# Notes on a two-helix minibinder for a VRR-NUC domain

One arginine stands out at this site: a positive charge carried on a loop of the target, within reach of the binder's first helix. Around it lie a tyrosine, several glycines and a serine, and beyond the loop the surface turns to strands lined with aromatic and greasy side chains. The target is VRR-NUC domain-containing protein, and the binder is a 67-residue minibinder. In these notes, structures and binding effects alike were inferred by computation, not observed in experiment.

Target sequence: MTPEAKVKRKITAKLKEMGAYYFYPMTGGYGRSGVPDIIGCYKSRFFGIEVKAGKNKPTALQMKNLREIEEQGGLALVVNEDNVSHIEEFLR

Starting binder sequence: MLSKRERRALRREYIGIARNTRAYIRTAQRAKRKNPGDGELTVALRGAIRWLKSKRRQALDEAEALR

In silico complex, binder last:
């Protein structure tokens, strides 16, 4: 299991605990769209989460998609091992 | 410059993205119908659907440009 997959599993466990609705919009092929790894809804806001391991950063296209989510009134997060425990606080 | 083979492969990738976003739009629409009394979820799902429709349109436009 990759480090990113471990972080993603922790994220989904937390989302399930919170009662959030979520799904995985990405295809298995080339990720040229930069669509976040997880799209979901909690309370009145939809959100996108880009999952990273360690010090890895979103690509420029991934950042563009996260900004588009914010422009549409959603919440945009980049989550790694260090902040996965704060997801509920970020989505509140 | 992309070869014809590379253009077809990339076009197939964008078509795949469009199919997956369509599926997620349908999933979100079903969730709205199954939870009509949950106003907060409905508002959030409308936002998600709007964004997903934009991403699907972008993917289809990219695929068309690669014909």
């Amino acid at each position: 299991m990759t480090p990113e997959a471990k972080v993603k599993r922790k994220i989904t466990a937390k989302l399930k605990e919170m009662g959030a609705y979520y799904f995985y919009p990405m295809t298995g092929g080339y990720g040229r769209s930069g669509v976040p790894d997880i799209i979901g809804c909690y309370k009145s806001r939809f959100f996108g989460i880009e999952v990273k391991a360690g010090k890895n950063k979103p690509t420029a296209l991934q950042m563009k998609n996260l900004r588009e989510i914010e422009e549409q009134g959603g919440l945009a997060l980049v989550v790694n091992e260090d902040n996965v425990s704060h997801i509920e606080e970020f989505l509140r | 410059m992309l070869s014809k083979r590379e253009r077809r492969a990339l076009r197939r990738e964008y078509i795949g993205i469009a199919r997956n976003t369509r599926a997620y739009i349908r999933t979100a629409q079903r969730a709205k119908r199954k939870n009509p009394g949950d106003g907060e979820l409905t508002v959030a799902l409308r936002g998600a659907i709007r964004w997903l429709k934009s991403k699907r349109r972008q993917a289809l436009d990219e695929a068309e440009a690669l014909r």

The arginine is target R32. In the starting model, binder helix 1 ran from this loop toward target strand residues Y21 and F23, while helix 2 covered C41, F46 and the target helix bearing N65, E68, I69 and Q72. Each candidate was built on the running best, at first the starting design. A candidate predicted to bind better replaced it; any other was set aside.

## Helix 2 over the strands

According to the prediction, the L52T variant binds the target far worse than the running best. Binder L52, in helix 2, had rested against target F23. No dependable position was predicted for T52. Threonine is smaller and more polar than leucine, so it was probably a poorer partner for an aromatic ring.

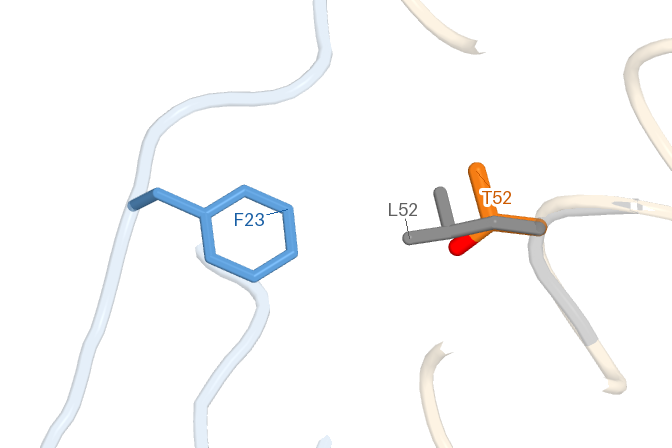
L52T laid onto the earlier design's pose, with the old side chain in gray, the new one in orange and target F23 in blue. Dashes in these pictures mark polar contacts in a single prediction; some don't hold up in repeat predictions, and the text doesn't count them.

Relative to the running best, A44N was predicted to bind far worse. Binder A44, also in helix 2, had sat against target C41, S44 and R45. The model gave N44 no trustworthy placement there. The likely problem was a larger, polar side chain where a small methyl group had fitted.

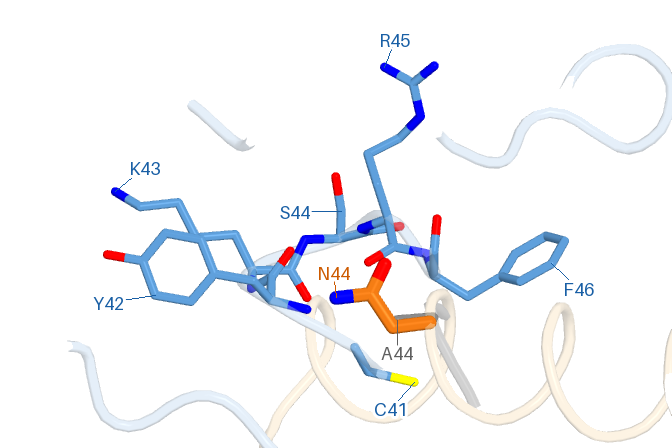
Close-up of A44N laid onto the earlier design's pose, with target residues C41 to F46.

## Helix 1 along the arginine loop

Introducing E13S into the binder greatly decreased its predicted affinity for the target. Binder E13, in helix 1, had touched target Y30 and R32, formed a salt bridge with R32, and used its side chain to hydrogen-bond the backbone of target G31. S13 could not be placed with any certainty. Serine has no charge to offer R32, which probably explains much of the loss.

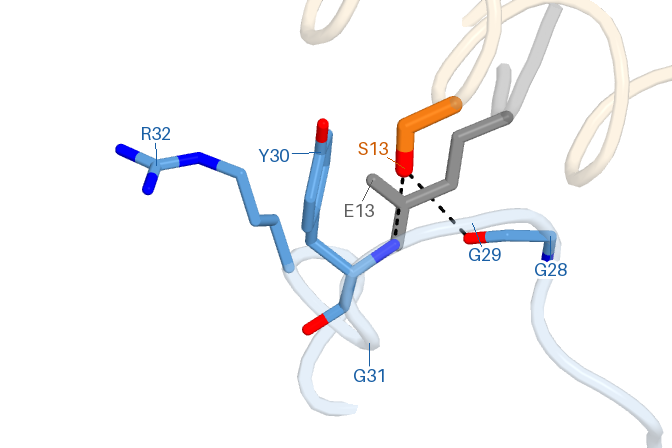
Close-up of E13S with target residues G28 to R32.

According to the prediction, the Y24F variant binds the target worse than the running best. Binder Y24, farther along helix 1, had lain against target F23, Y24 and P25, and its side chain had hydrogen-bonded the backbone of target Y24. The contacts of F24 remained unresolved. Phenylalanine keeps the ring but lacks the hydroxyl, so the missing hydrogen bond was the likely cost.

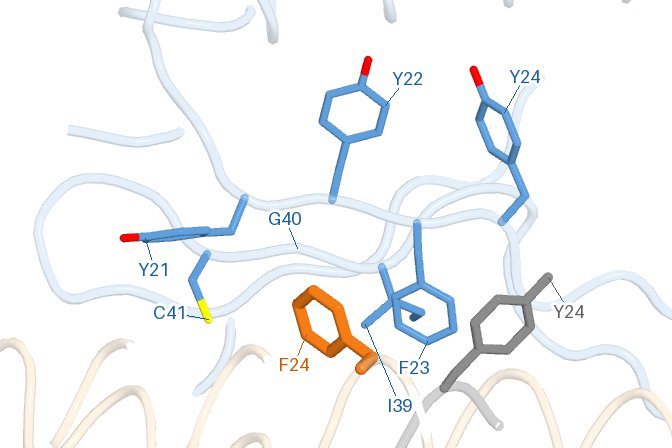
Close-up of Y24F with target residues Y21 to Y24 and I39 to C41.

Relative to the running best, L10V was predicted to bind far worse. Binder L10, near the start of helix 1, had touched only target R32, and the modelled position of V10 was uncertain. Valine is a little smaller and still greasy; the contacts alone do not explain so large a drop.

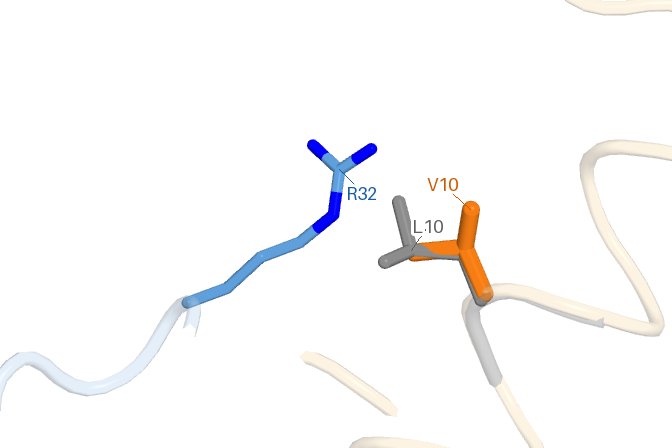
Close-up of L10V laid onto the earlier design's pose, with target R32.

Introducing I17P into the binder greatly decreased its predicted affinity for the target. Binder I17, in the middle of helix 1, had been in contact with target S33. P17 had no settled place in the model. Proline fits poorly inside a helix, so the damage may have reached beyond this one contact.

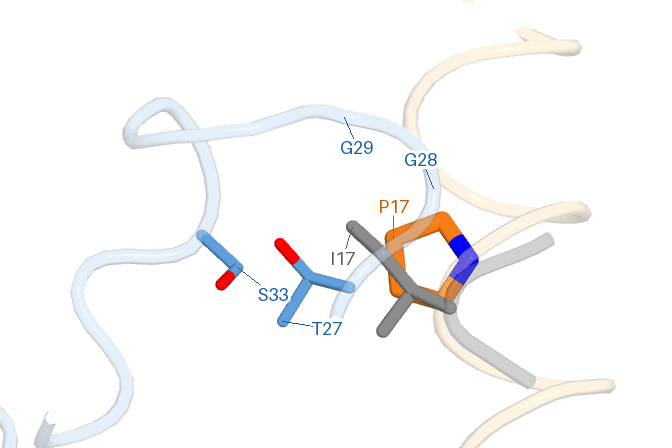
Close-up of I17P with target residues T27, G28, G29 and S33.

According to the prediction, the I17Y variant binds the target worse than the running best. The starting point was the same contact between binder I17 and target S33, and the position of Y17 was again unclear. Tyrosine is compatible with a helix, but it is much bulkier than isoleucine and carries a polar group, which may have suited this spot badly.

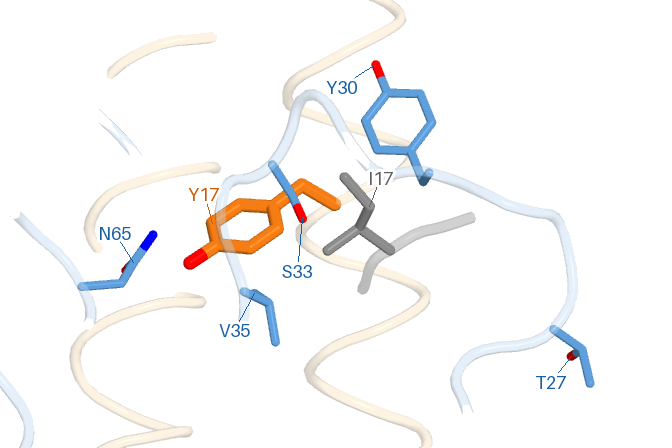
Close-up of I17Y with target residues T27, Y30, S33, V35 and N65.

## Helix 2 at the strand edge

Relative to the running best, E40K was predicted to bind worse. Binder E40, at the start of helix 2, had lain beside target K43 and S44. No firm contacts could be assigned to K40. The substitution reversed the charge next to a target lysine, so repulsion between like charges was a reasonable explanation.

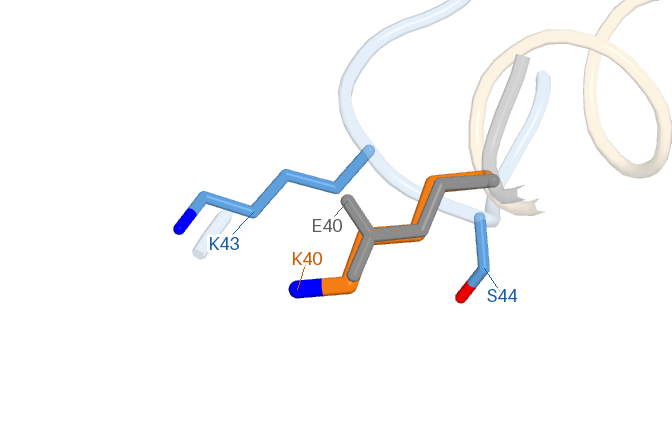
Close-up of E40K laid onto the earlier design's pose, with target residues K43 and S44.

Introducing A48I into the binder decreased its predicted affinity for the target. Binder A48, in helix 2, had touched target F46. Where I48 would sit was left in doubt. Isoleucine is greasy enough for an aromatic neighbor, so its added bulk was the more likely difficulty.

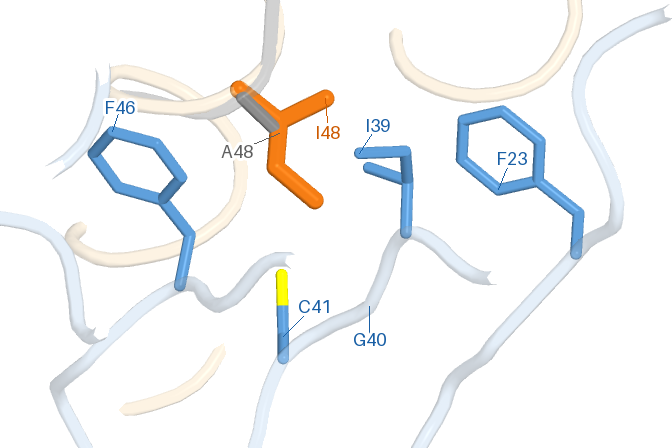
Close-up of A48I with target residues F23, I39, G40, C41 and F46.

According to the prediction, the A44D variant binds the target far worse than the running best. Binder A44 still faced target C41, S44 and R45, and D44 found no reliable position among them. A negative charge near R45 might have been expected to help, yet it did not rescue the candidate. As with asparagine, a larger and more polar side chain probably suited the spot poorly.

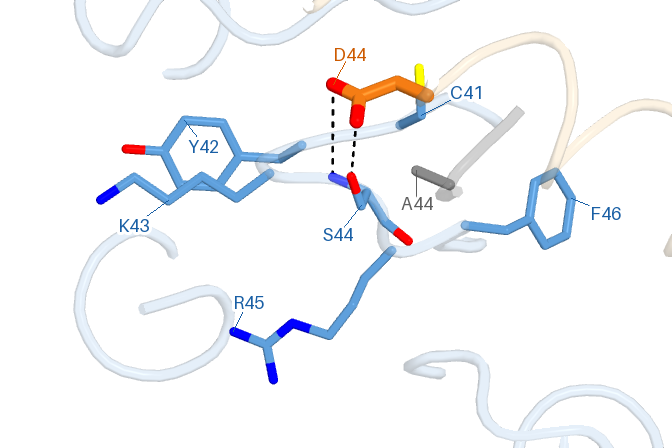
Close-up of A44D with target residues C41 to F46.

## The aromatic contact with the target helix

Relative to the running best, A44G + W51F was predicted to bind far better, and both substitutions were carried forward. Binder W51, in helix 2, had spanned target V35, P36, I39, F46, N65, E68, I69 and Q72. F51 kept P36, F46, E68, I69 and Q72, and its backbone hydrogen-bonded target Q72. G44 made only slight contact with C41, S44, R45 and F46. Elsewhere, binder T27 gained F23, L52 gained I39 and K55 gained V35, while E13 lost Y30. A smaller aromatic ring may have fitted the patch more easily, but the paired change could not show which substitution mattered.

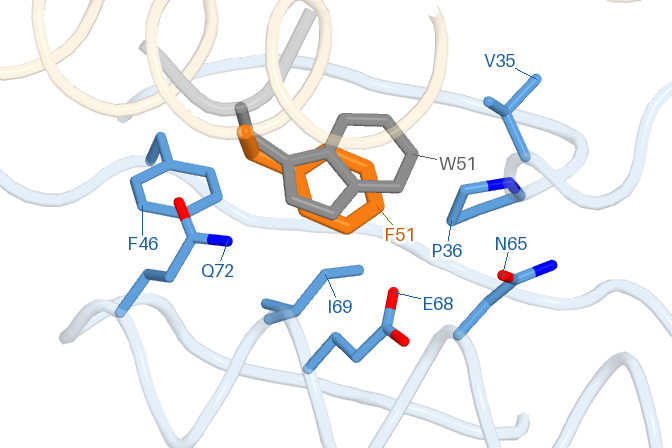
Close-up of W51F, from the A44G + W51F candidate, with target residues V35, P36, F46, N65, E68, I69 and Q72.

Introducing G44E into the binder greatly decreased its predicted affinity for the target. G44 had only grazed target C41, S44, R45 and F46, and E44 gained no dependable contact in its place. Glutamate is long and charged; its opposite charge to R45 apparently did not make up for its size and polarity.

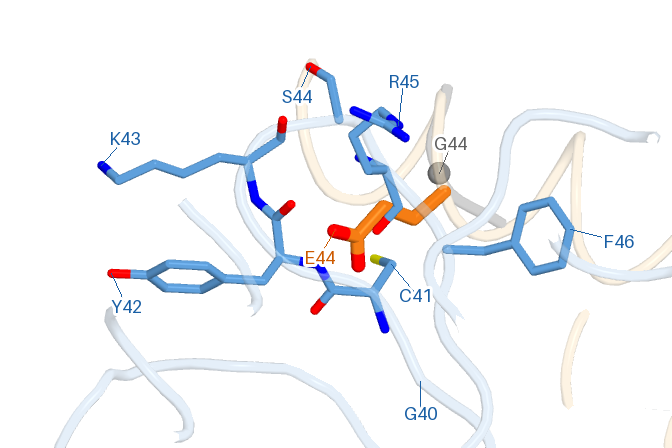
Close-up of G44E laid onto the earlier design's pose, with target residues G40 to F46.

## Helix 1 over the strands

According to the prediction, the A28L variant binds the target better than the running best, and L28 was kept. Binder A28, in helix 1, had touched target F23; L28 reached both Y21 and F23. Binder E13 and I17 also gained Y30, and Y14 gained R32, while Y24 and K55 lost V35 and T27 lost F23. The larger greasy side chain probably covered the two aromatic residues better.

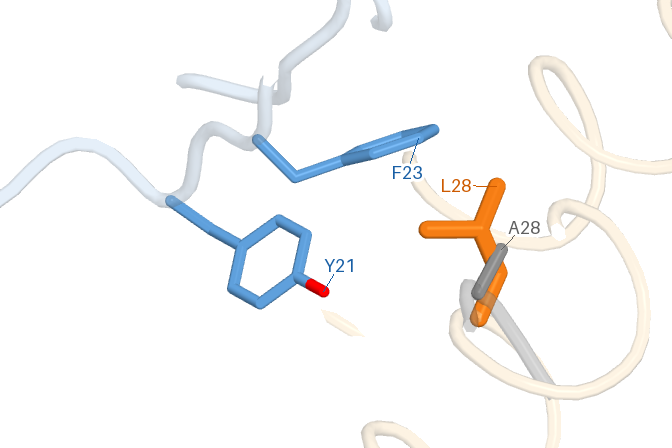
Close-up of A28L with target residues Y21 and F23.

Relative to the running best, Y24N was predicted to bind better, and N24 was carried forward. By this stage binder Y24 touched target F23, P25 and M26, and its side chain hydrogen-bonded the backbone of M26. N24 kept every one of those contacts. Binder E13 also gained contact with R32, N20 with M26 and T27 with F23. Asparagine can hydrogen-bond as tyrosine can, which may explain why the swap was tolerated; its own contacts do not explain the gain.

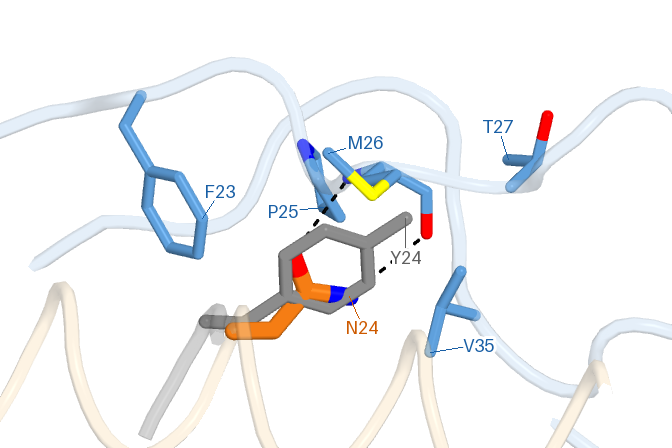
Close-up of Y24N with target residues F23, P25, M26, T27 and V35.

## The outer face of helix 2

Introducing G44A into the binder left its predicted affinity for the target essentially unchanged. G44 had made only slight contact with target C41, S44, R45 and F46; A44 settled against C41, S44 and R45, and binder L45 gained C41. Both residues are small and uncharged, which probably made them interchangeable here. Glycine was retained.

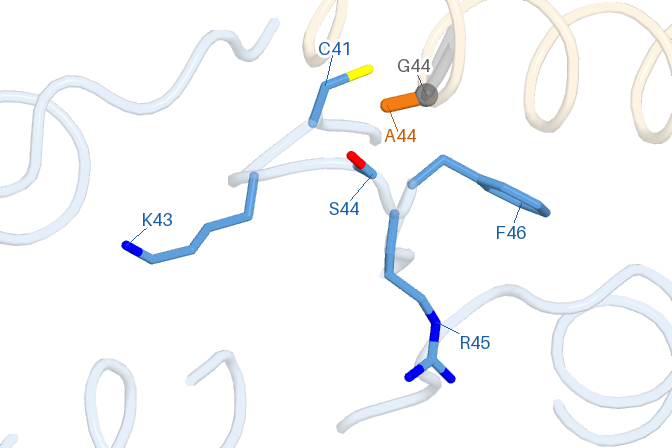
Close-up of G44A with target residues C41, K43, S44, R45 and F46.

According to the prediction, the E40A variant binds the target about as well as the running best. E40 had touched target K43 and S44; A40 kept only S44, and binder R50 lost its packing against Q72. Alanine removes the negative charge without adding a positive one, so it probably avoided the repulsion suspected with lysine. E40 stayed.

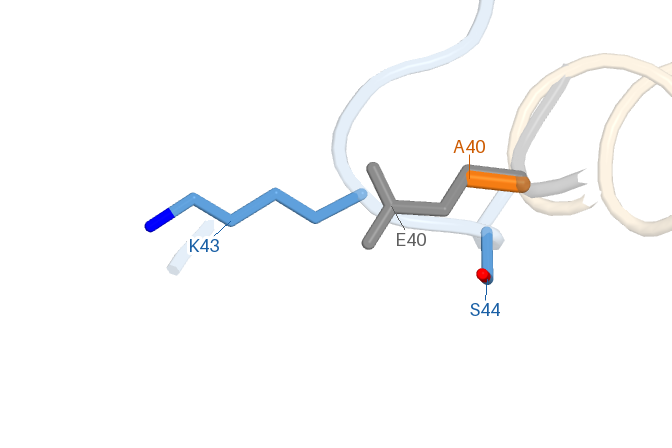
Close-up of E40A with target residues K43 and S44.

Relative to the running best, R50T was predicted to bind about the same. The side chain of binder R50, in helix 2, had hydrogen-bonded both the backbone and the side chain of target Q72. T50 scarcely met Q72. Those hydrogen bonds therefore seemed to add little to the predicted affinity, though the contacts do not show why. R50 stayed.

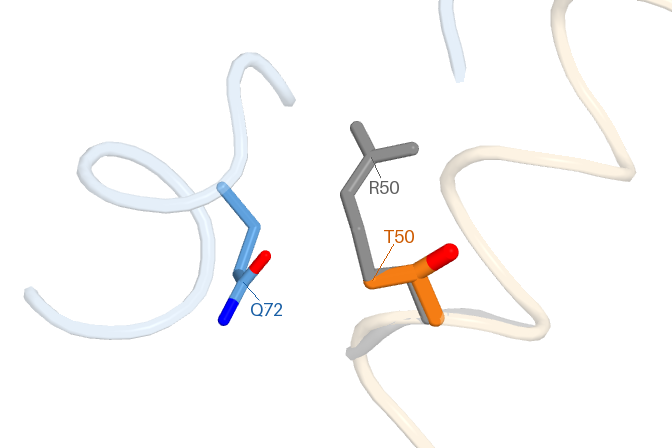
Close-up of R50T with target residue Q72.

The overall best design was the starting binder with A28L + Y24N + A44G + W51F, predicted to bind far better than the start.

Final binder sequence: MLSKRERRALRREYIGIARNTRANIRTLQRAKRKNPGDGELTVGLRGAIRFLKSKRRQALDEAEALR

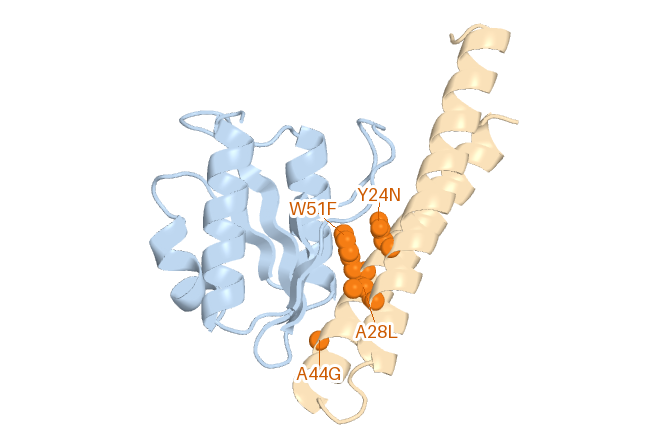
The whole final complex, with the target in pale blue, the binder in pale orange and the side chains that differ from the start as orange spheres.

## What this target wants from a binder

Along the arginine loop, the predictions favored a negative charge at binder position 13 to pair with target R32, leucine at position 10, and isoleucine at position 17, where proline and tyrosine both did worse. At position 24 they favored a side chain able to hydrogen-bond the target backbone: asparagine did better than tyrosine, and phenylalanine did worse, though in an earlier background.

Over the strands, they favored leucine at positions 28 and 52, close to target Y21, F23 and I39. Position 44 called for something small and uncharged: glycine and alanine were about equal, while asparagine, aspartate and glutamate were all strongly disfavored. At position 48, alanine was preferred to isoleucine.

Against target F46 and the helix bearing E68, I69 and Q72, phenylalanine at position 51 belonged to the best design. Its benefit was never tested apart from A44G, although the later near-equality of glycine and alanine hints that W51F mattered more. Positions 40 and 50 looked forgiving, since alanine and threonine there changed little, but a positive charge at position 40, beside target K43, is best avoided.